Design review of an antibody Fv against a head-tail connector protein from Dethiosulfovibrionaceae

The target was a head-tail connector protein from Dethiosulfovibrionaceae, and the sequence used may be only one domain of it. Proteins of this family help join the head of a tailed phage to its tail.

Target sequence: MTVTEPITLDEAKAHLRVEFADDDAYISALITAAREYAEAFQNRLIAARTWGEGETAPEGETVEPAGAMERQAMLLLIGHWYANREAVAVGASGSEVPLAATELLYFNRRWPV

The site combined a helical stretch, L99 to N108, with the chain end that follows it, R109 to V113. F41, on another helix, and the loop residues E59, G60 and S95 completed it. It was a largely aromatic and greasy surface, with acidic E103 on one side and basic R109 and R110 on the other.

The binder was an antibody Fv, with a heavy chain (HC) and a light chain (LC), each numbered sequentially from its first residue. Every structure and outcome below was computed; none was measured in an assay.

Starting design, HC then LC: VH: QVQLVQSGAEVKKPGASVKVSCKASGYTFTDLYIHWVRQAPGQGLEYMGWIRPDIGKTNYAQKFQGRVTMTRDTSISTVYMEVRRLRSDDTAVYYCATGYQGLEVWGQGTLVTVSS VL: DIVMTQSPSSLSASVGDRVTITCRASQNVEIVLHWYQHEPGKAPKLLIYAASYLQGGVTSRFSGSGSGTDFTLTISTLQPEDFATYYCLQTLDFPPTFGGGTKVDIK

Folding the sequences together gives this model.
Amino acid sequence: MTVTEPITLDEAKAHLRVEFADDDAYISALITAAREYAEAFQNRLIAARTWGEGETAPEGETVEPAGAMERQAMLLLIGHWYANREAVAVGASGSEVPLAATELLYFNRRWPV
Amino acid sequence: QVQLVQSGAEVKKPGASVKVSCKASGYTFTDLYIHWVRQAPGQGLEYMGWIRPDIGKTNYAQKFQGRVTMTRDTSISTVYMEVRRLRSDDTAVYYCATGYQGLEVWGQGTLVTVSS
Amino acid sequence: DIVMTQSPSSLSASVGDRVTITCRASQNVEIVLHWYQHEPGKAPKLLIYAASYLQGGVTSRFSGSGSGTDFTLTISTLQPEDFATYYCLQTLDFPPTFGGGTKVDIK
Repeated sequence: MTVTEPITLDEAKAHLRVEFADDDAYISALITAAREYAEAFQNRLIAARTWGEGETAPEGETVEPAGAMERQAMLLLIGHWYANREAVAVGASGSEVPLAATELLYFNRRWPV
Repeated sequence: QVQLVQSGAEVKKPGASVKVSCKASGYTFTDLYIHWVRQAPGQGLEYMGWIRPDIGKTNYAQKFQGRVTMTRDTSISTVYMEVRRLRSDDTAVYYCATGYQGLEVWGQGTLVTVSS
Repeated sequence: DIVMTQSPSSLSASVGDRVTITCRASQNVEIVLHWYQHEPGKAPKLLIYAASYLQGGVTSRFSGSGSGTDFTLTISTLQPEDFATYYCLQTLDFPPTFGGGTKVDIK
């Protein structure tokens, strides 16, 4: 299964106002983390998937592409984590996520499974 | 306007089953999950589980897994919640509820009394 | 399961009082916490969703605040119709879990 990220590296760098390449791998990891956070928070898939042979999407699970609110929330998360590298600690909960990001993600949220 | 109307009160003996209905109106039935919540006498609210009416998928809180079954009939916009192997501590008012931003609309409640 | 602890379990207050009720989650629930009013013989009524958003048709005397693990419901000026039991509910994780309730009685 292959995921196409809703936020490109160029978009994230523009949001961060980063013009150098030294952090590209780190920013790419933040893009993935932001999308995974958004999908977990909303209980739905928001990034395009390509399913390989023998793979199937879970029943009742379809990709509902990220809208403007999801995209803005992901950019806020990326910006927050980039500015506050300590907040990306391994195994940490989602505590200290910006309220603006979670408020944007709330409106298209599905019920938890 | 969104409305949930539940079936009437039931009196059951321990070991029996009860099936409570919840009829939805005023919205597209398959758009919202239906949840079940109960309140035993003198106790707080207790969440039981949900059903997705569009595909019939369910999820039950662990306490109810194996004893509760939720089903739906989309042709009459109705959800059913069945509790099997009833015990006296299943005596409660059972509510169905729905909503997008939380449990916004609630049924009127169905008293189920389990006594020997 | 996420445990929701409400304080106080009961309180007595007079019409016109400012009432504050707290709810503490055993783990981070972000803003995914709701407040309900429950009168005996009636269905629960949603007051506040997502920690701080006022449900449509609910008087602005009710307000909510908090995020993460600590949440507050405030009634700015208590009215006779506000004597009820109040519950918080988290819906971040399955199963959704209610707090134990706070009964607000007339003094």

In the starting model, HC mostly covered the target's chain end. HC Y33, H35 and L103 packed on target W111, the backbone of HC G99 hydrogen-bonded to W111, and the side chain of HC W50 hydrogen-bonded to the backbone of P112. LC mostly covered the helix: V32, H34, Y49 and A50 lay against target Y106, L92 against F41, and I31 against E103. The backbones of LC T91 and L92 both hydrogen-bonded to target R109. This was the first working design.

Variant HC H35Q with LC V32M, scored against the target: a large predicted loss in affinity. The working design was kept. HC H35, in CDR-H1, had packed on target W111, and LC V32, in CDR-L1, on F41, Y106 and R109. The model gave no reliable placement for either new side chain, so the contacts could not explain the result. One possibility is that glutamine, which has no ring, was a poorer partner for the W111 indole.

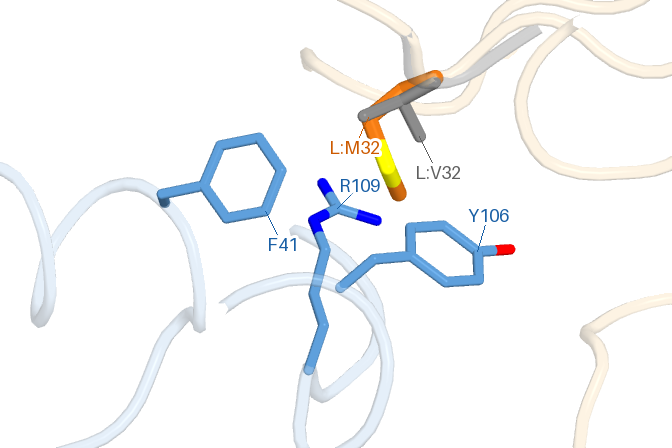
LC V32M (new side chain orange, old one gray) near target residues F41, Y106 and R109 (blue), with the variant laid onto the earlier design's pose. These views use one predicted model apiece and draw its polar contacts as dashes; some don't hold up in repeat predictions, and the text doesn't count them.

After HC Q101N and LC H34I, the predicted affinity for the target was higher, and this variant became the working design. HC Q101, in CDR-H3, had packed on target Y106 and F107; N101 instead made a backbone hydrogen bond to Y106. LC H34, in CDR-L1, had packed on Y106, while I34 made only marginal contact with it. Elsewhere, LC Y53 gained a hydrogen bond to target E103. The new hydrogen bonds may have outweighed the lost packing, but the two mutations were not separated.

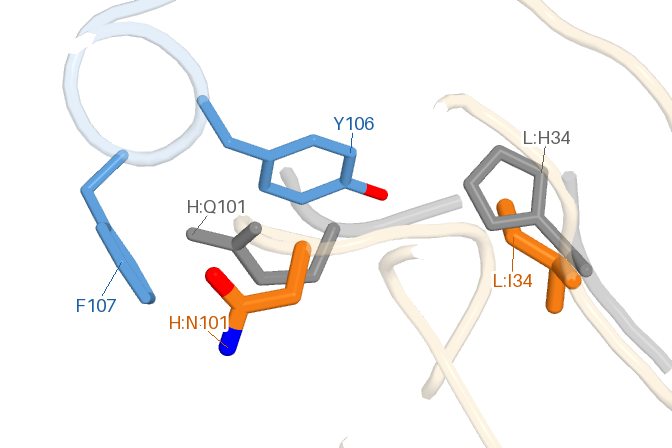
HC Q101N and LC H34I near target residues Y106 and F107.

Curator note: with HC Y33L and HC N101I in place, the binder was predicted to bind the target worse, so the working design stood. L33 still packed on target W111, and I101 kept the backbone hydrogen bond to Y106. The losses lay nearby: HC H35 gave up a hydrogen bond to W111, and LC V32 its packing on Y106. Leucine offers grease but no aromatic ring, which may have made it a weaker partner for W111.

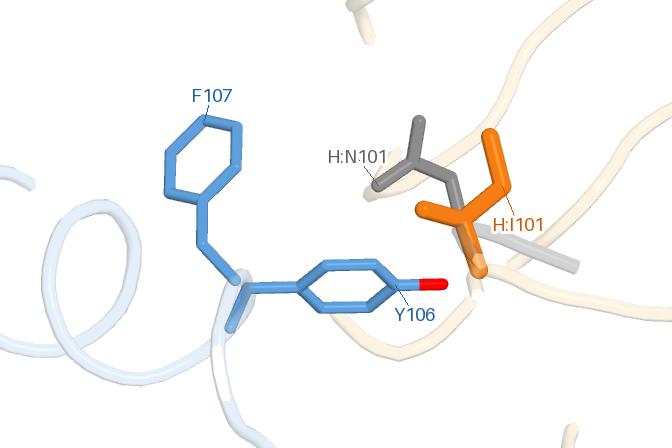
HC N101I near target residues Y106 and F107.

Here HC N101Y with LC I34L kept predicted binding about steady, and the working design was not replaced. Y101 retained the backbone hydrogen bond to target Y106 and added packing on F107. L34, like I34, only grazed Y106. Swapping isoleucine for leucine changes neither size nor polarity much, which may be why position 34 showed so little effect.

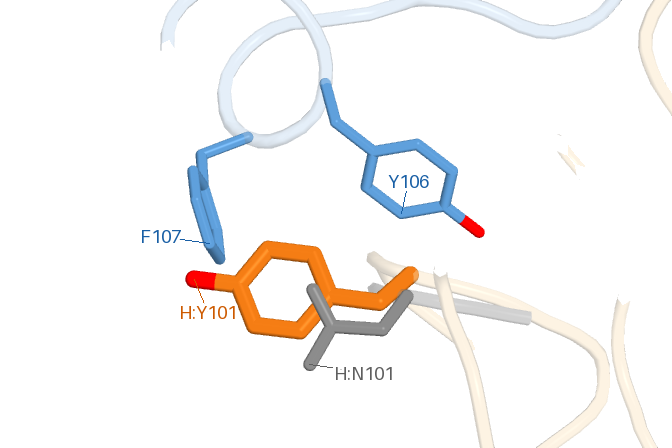
HC N101Y near target residues Y106 and F107.

Variant LC E30L with LC T91W, scored against the target: a large predicted loss in affinity. The working design was retained. E30, in CDR-L1, had hydrogen-bonded to target Y37 and packed on F41; T91, in CDR-L3, had packed on W111 while its backbone held R109. In the variant the whole pose shifted. L30 packed on V97 and L99, and W91 sat against F41 and N43, with a side-chain hydrogen bond to the backbone of F41. Tryptophan is far larger than threonine, so the original arrangement may have had no room for it.

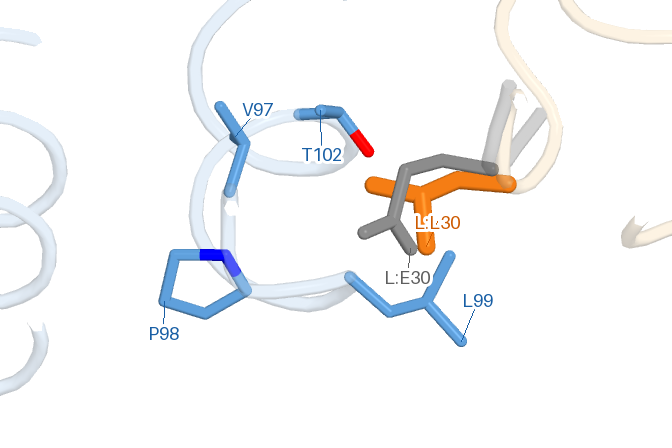
LC E30L near target residues V97, P98, L99 and T102, with the old binder laid onto the new pose.

After HC H35F and LC Y53F, the predicted affinity for the target was much lower, and the working design stayed. F35 still packed on target W111 but lost the hydrogen bond H35 had made there. F53, in CDR-L2, kept its packing on E103 but lost both the hydrogen bond to E103 and the packing on F107. Phenylalanine keeps a ring but has no polar group, which accounts for the missing hydrogen bonds; how much each loss mattered is unknown.

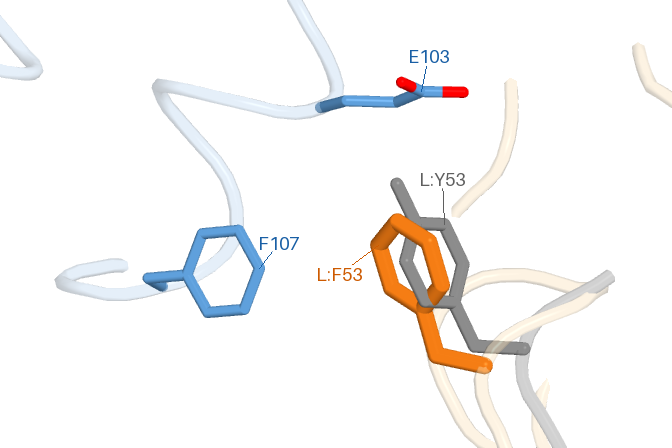
LC Y53F near target residues E103 and F107.

Curator note: with HC N101G and LC P96H in place, the binder was predicted to bind the target much worse. The working design was unchanged. N101 had supplied the backbone hydrogen bond to target Y106, and P96, in CDR-L3, had only brushed P112. Neither replacement could be placed with confidence. Glycine makes a loop more flexible, which may have loosened CDR-H3, though the histidine could equally have been at fault.

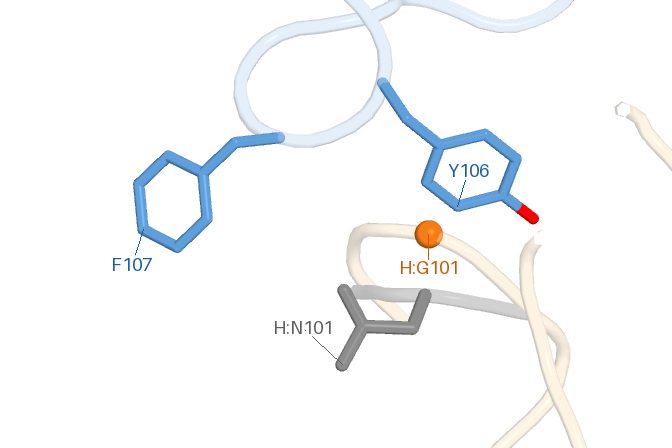
HC N101G near target residues Y106 and F107.

Here HC Y33M with LC Y49F sharply lowered predicted binding, and the working design was kept. Both new side chains held their main contacts, M33 on target W111 and F49 on Y106. Around them, HC W50 lost its hydrogen bond to the backbone of P112, and LC L92 its packing on F41. Methionine, lacking an aromatic ring, may have been a poorer match for W111.

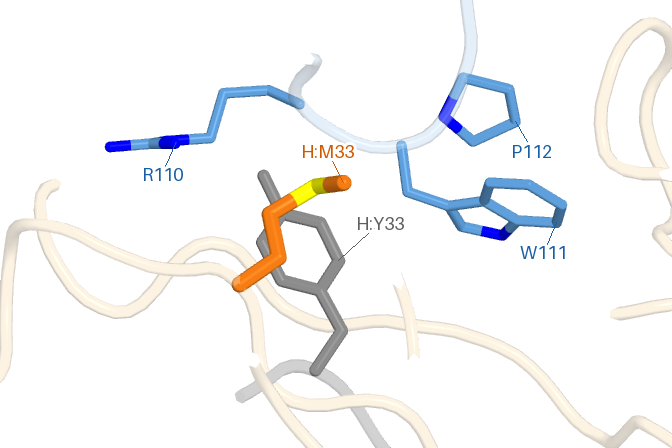
HC Y33M near target residues R110, W111 and P112.

Variant LC Y53L with LC L92M, scored against the target: essentially no predicted change in affinity. The working design stood. L53 kept the packing on target F107 but lost all contact with E103. M92 kept the backbone hydrogen bond to R109 but lost the packing on F41, while LC V32 gained contact with R109. Both replacements were greasy, which may have suited this largely apolar surface well enough.

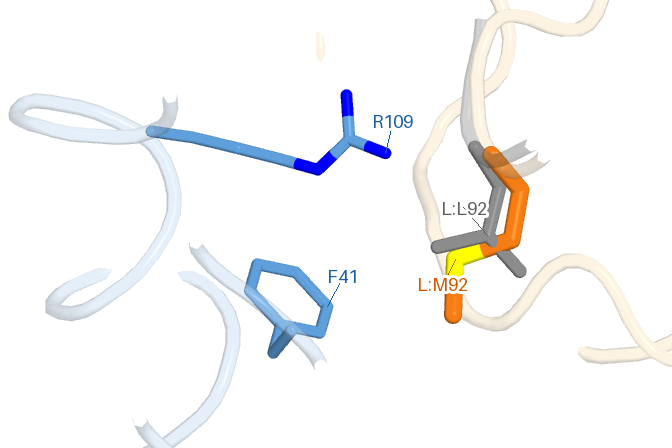
LC L92M near target residues F41 and R109.

After HC Y100K and LC E30G, the predicted affinity for the target was higher, and this variant became the working design. Y100, in CDR-H3, had made no steady contact; K100 lightly touched target F107, N108 and W111. G30 gave up the hydrogen bond to Y37 and the packing on F41. Contacts alone therefore do not explain the gain. Both mutations made the binder more positive, and the target carries more acidic than basic residues, so overall charge may have helped.

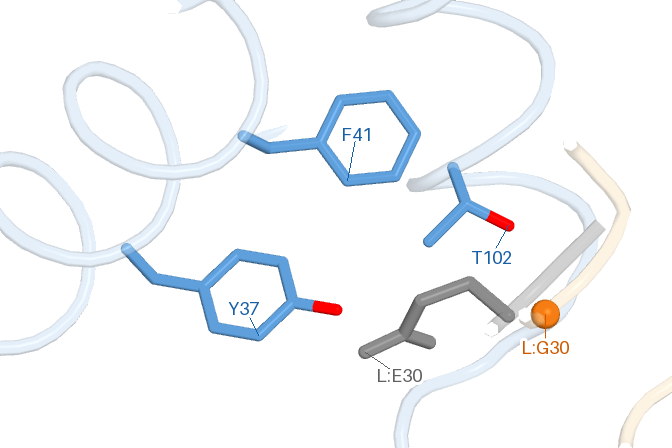
LC E30G near target residues Y37, F41 and T102.

Curator note: with LC T91N and LC L92Y in place, the binder was predicted to bind the target much worse, and the working design remained. N91 preserved both the backbone hydrogen bond to target R109 and the packing on W111. Y92 also kept its backbone hydrogen bond to R109 but lost the packing on F41. Tyrosine is bulkier and more polar than leucine, so it may have fitted poorly there.

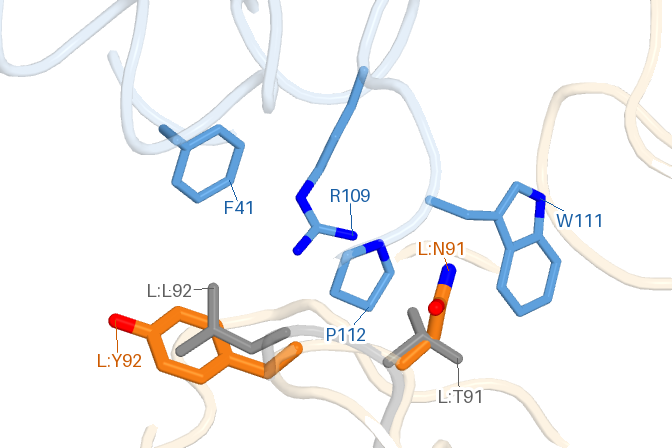
LC T91N and LC L92Y near target residues F41, R109, W111 and P112.

Here HC R52D with LC T91Y sharply lowered predicted binding, so the working design was retained. HC R52, in CDR-H2, had sat near target R110, a like-charged neighbor; D52 made no steady contact. Y91 actually gained contacts, with a hydrogen bond to Y106 and packing on Y106 and W111. Yet HC N101 lost its packing on Y106, and LC L92 its packing on F41. The bulk of tyrosine may have disturbed its surroundings.

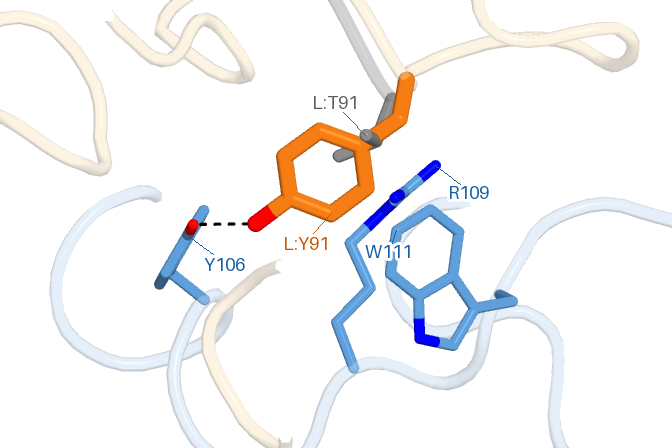
LC T91Y near target residues Y106, R109 and W111.

Variant LC I31S with LC T91L, scored against the target: a large predicted loss in affinity. The working design was unchanged. I31, in CDR-L1, had packed on target T102 and E103, and T91 had held R109 and W111. Neither new residue was modelled reliably. Serine is smaller and more polar than isoleucine, so packing may have been lost at position 31.

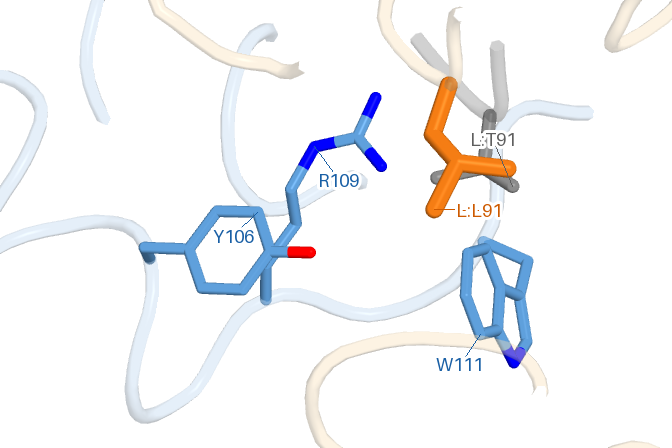
LC T91L near target residues Y106, R109 and W111.

After HC R52Q and LC V32F, the predicted affinity for the target was much lower, and the working design stayed. Q52 removed the like charge near target R110 but made no steady contact of its own. F32 held F41 and Y106 and added R109, while LC L92 lost its packing on F41. Phenylalanine is larger than valine and may have crowded this spot despite the added contact.

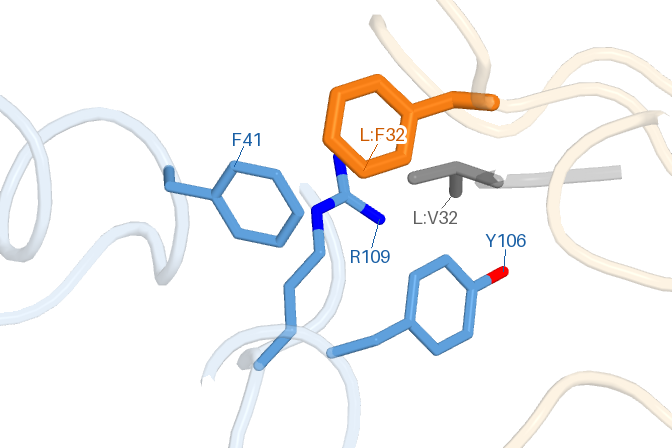
LC V32F near target residues F41, Y106 and R109.

Curator note: with HC Y33R and HC R52Y in place, the binder was predicted to bind the target much worse. The working design was kept. R33 packed on target W111 and gained a side-chain hydrogen bond to its backbone, whereas Y52 made no steady contact. LC L92 again lost F41. The extra hydrogen bond may not have made up for the missing aromatic ring at position 33.

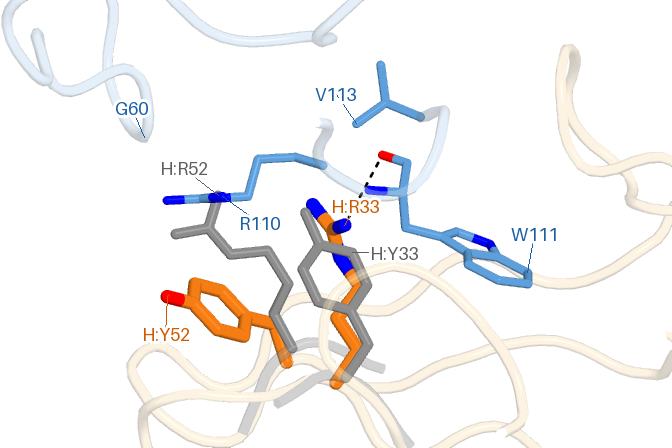
HC Y33R and HC R52Y near target residues G60, R110, W111 and V113.

Here HC L103V with LC I31D sharply lowered predicted binding, leaving the working design in place. L103, in CDR-H3, had packed on target W111, and I31 on T102 and E103. Neither replacement had a dependable position in the model. Aspartate would bring a negative charge close to acidic E103, a likely source of repulsion.

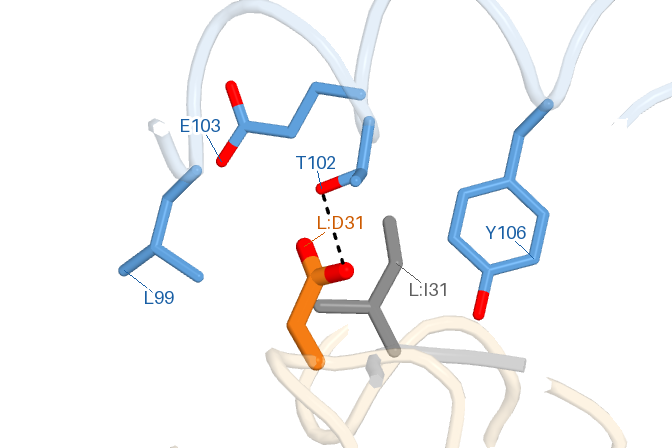
LC I31D near target residues L99, T102, E103 and Y106.

The best design overall was therefore the one carrying HC Y100K, HC Q101N, LC E30G and LC H34I, with a predicted affinity far above that of the starting design.

Final design, HC then LC: VH: QVQLVQSGAEVKKPGASVKVSCKASGYTFTDLYIHWVRQAPGQGLEYMGWIRPDIGKTNYAQKFQGRVTMTRDTSISTVYMEVRRLRSDDTAVYYCATGKNGLEVWGQGTLVTVSS VL: DIVMTQSPSSLSASVGDRVTITCRASQNVGIVLIWYQHEPGKAPKLLIYAASYLQGGVTSRFSGSGSGTDFTLTISTLQPEDFATYYCLQTLDFPPTFGGGTKVDIK

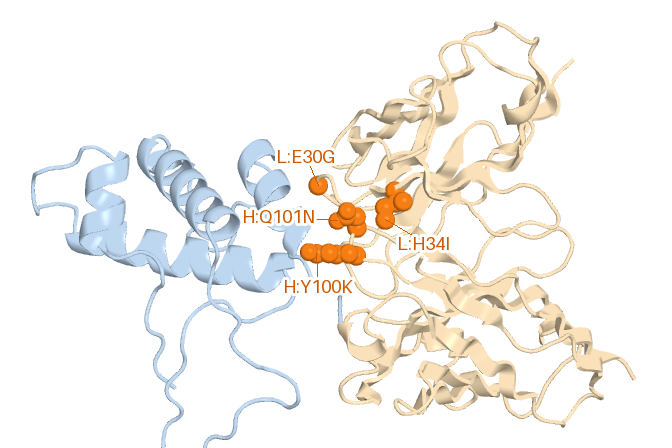
The whole final complex, target pale blue and binder pale orange, with the side chains that differ from the start as orange spheres.

Taken together, the predictions favored a binder that grips target W111 with HC and the Y106 face of the helix with LC. Because mutations were always tested in pairs, these lessons are tentative. At HC 33, tyrosine looked best: leucine, methionine and arginine all touched W111, yet all appeared in weaker variants. HC H35 seemed to need both a ring and a polar group, since neither glutamine nor phenylalanine served. HC L103 was best left as a full-sized greasy residue.

On LC, T91 was the clearest position to leave alone, as every replacement, all of them larger, came with a large predicted loss. V32 favored a compact greasy side chain over methionine or phenylalanine, and I31 a greasy one over serine or aspartate. HC R52 was also best kept, despite its like-charged neighbor R110, though the contacts do not say why.

Some positions had more latitude. HC 101 accepted asparagine or tyrosine, but glycine and isoleucine appeared in weaker variants. LC 34 took isoleucine or leucine, and LC 53 and 92 tolerated leucine and methionine together, while tyrosine at 92 was doubtful. Lysine at HC 100 with glycine at LC 30 was favored as a pair. The main things to avoid were bulk at LC 91, the loss of the ring at HC 33, and acidic residues near target E103.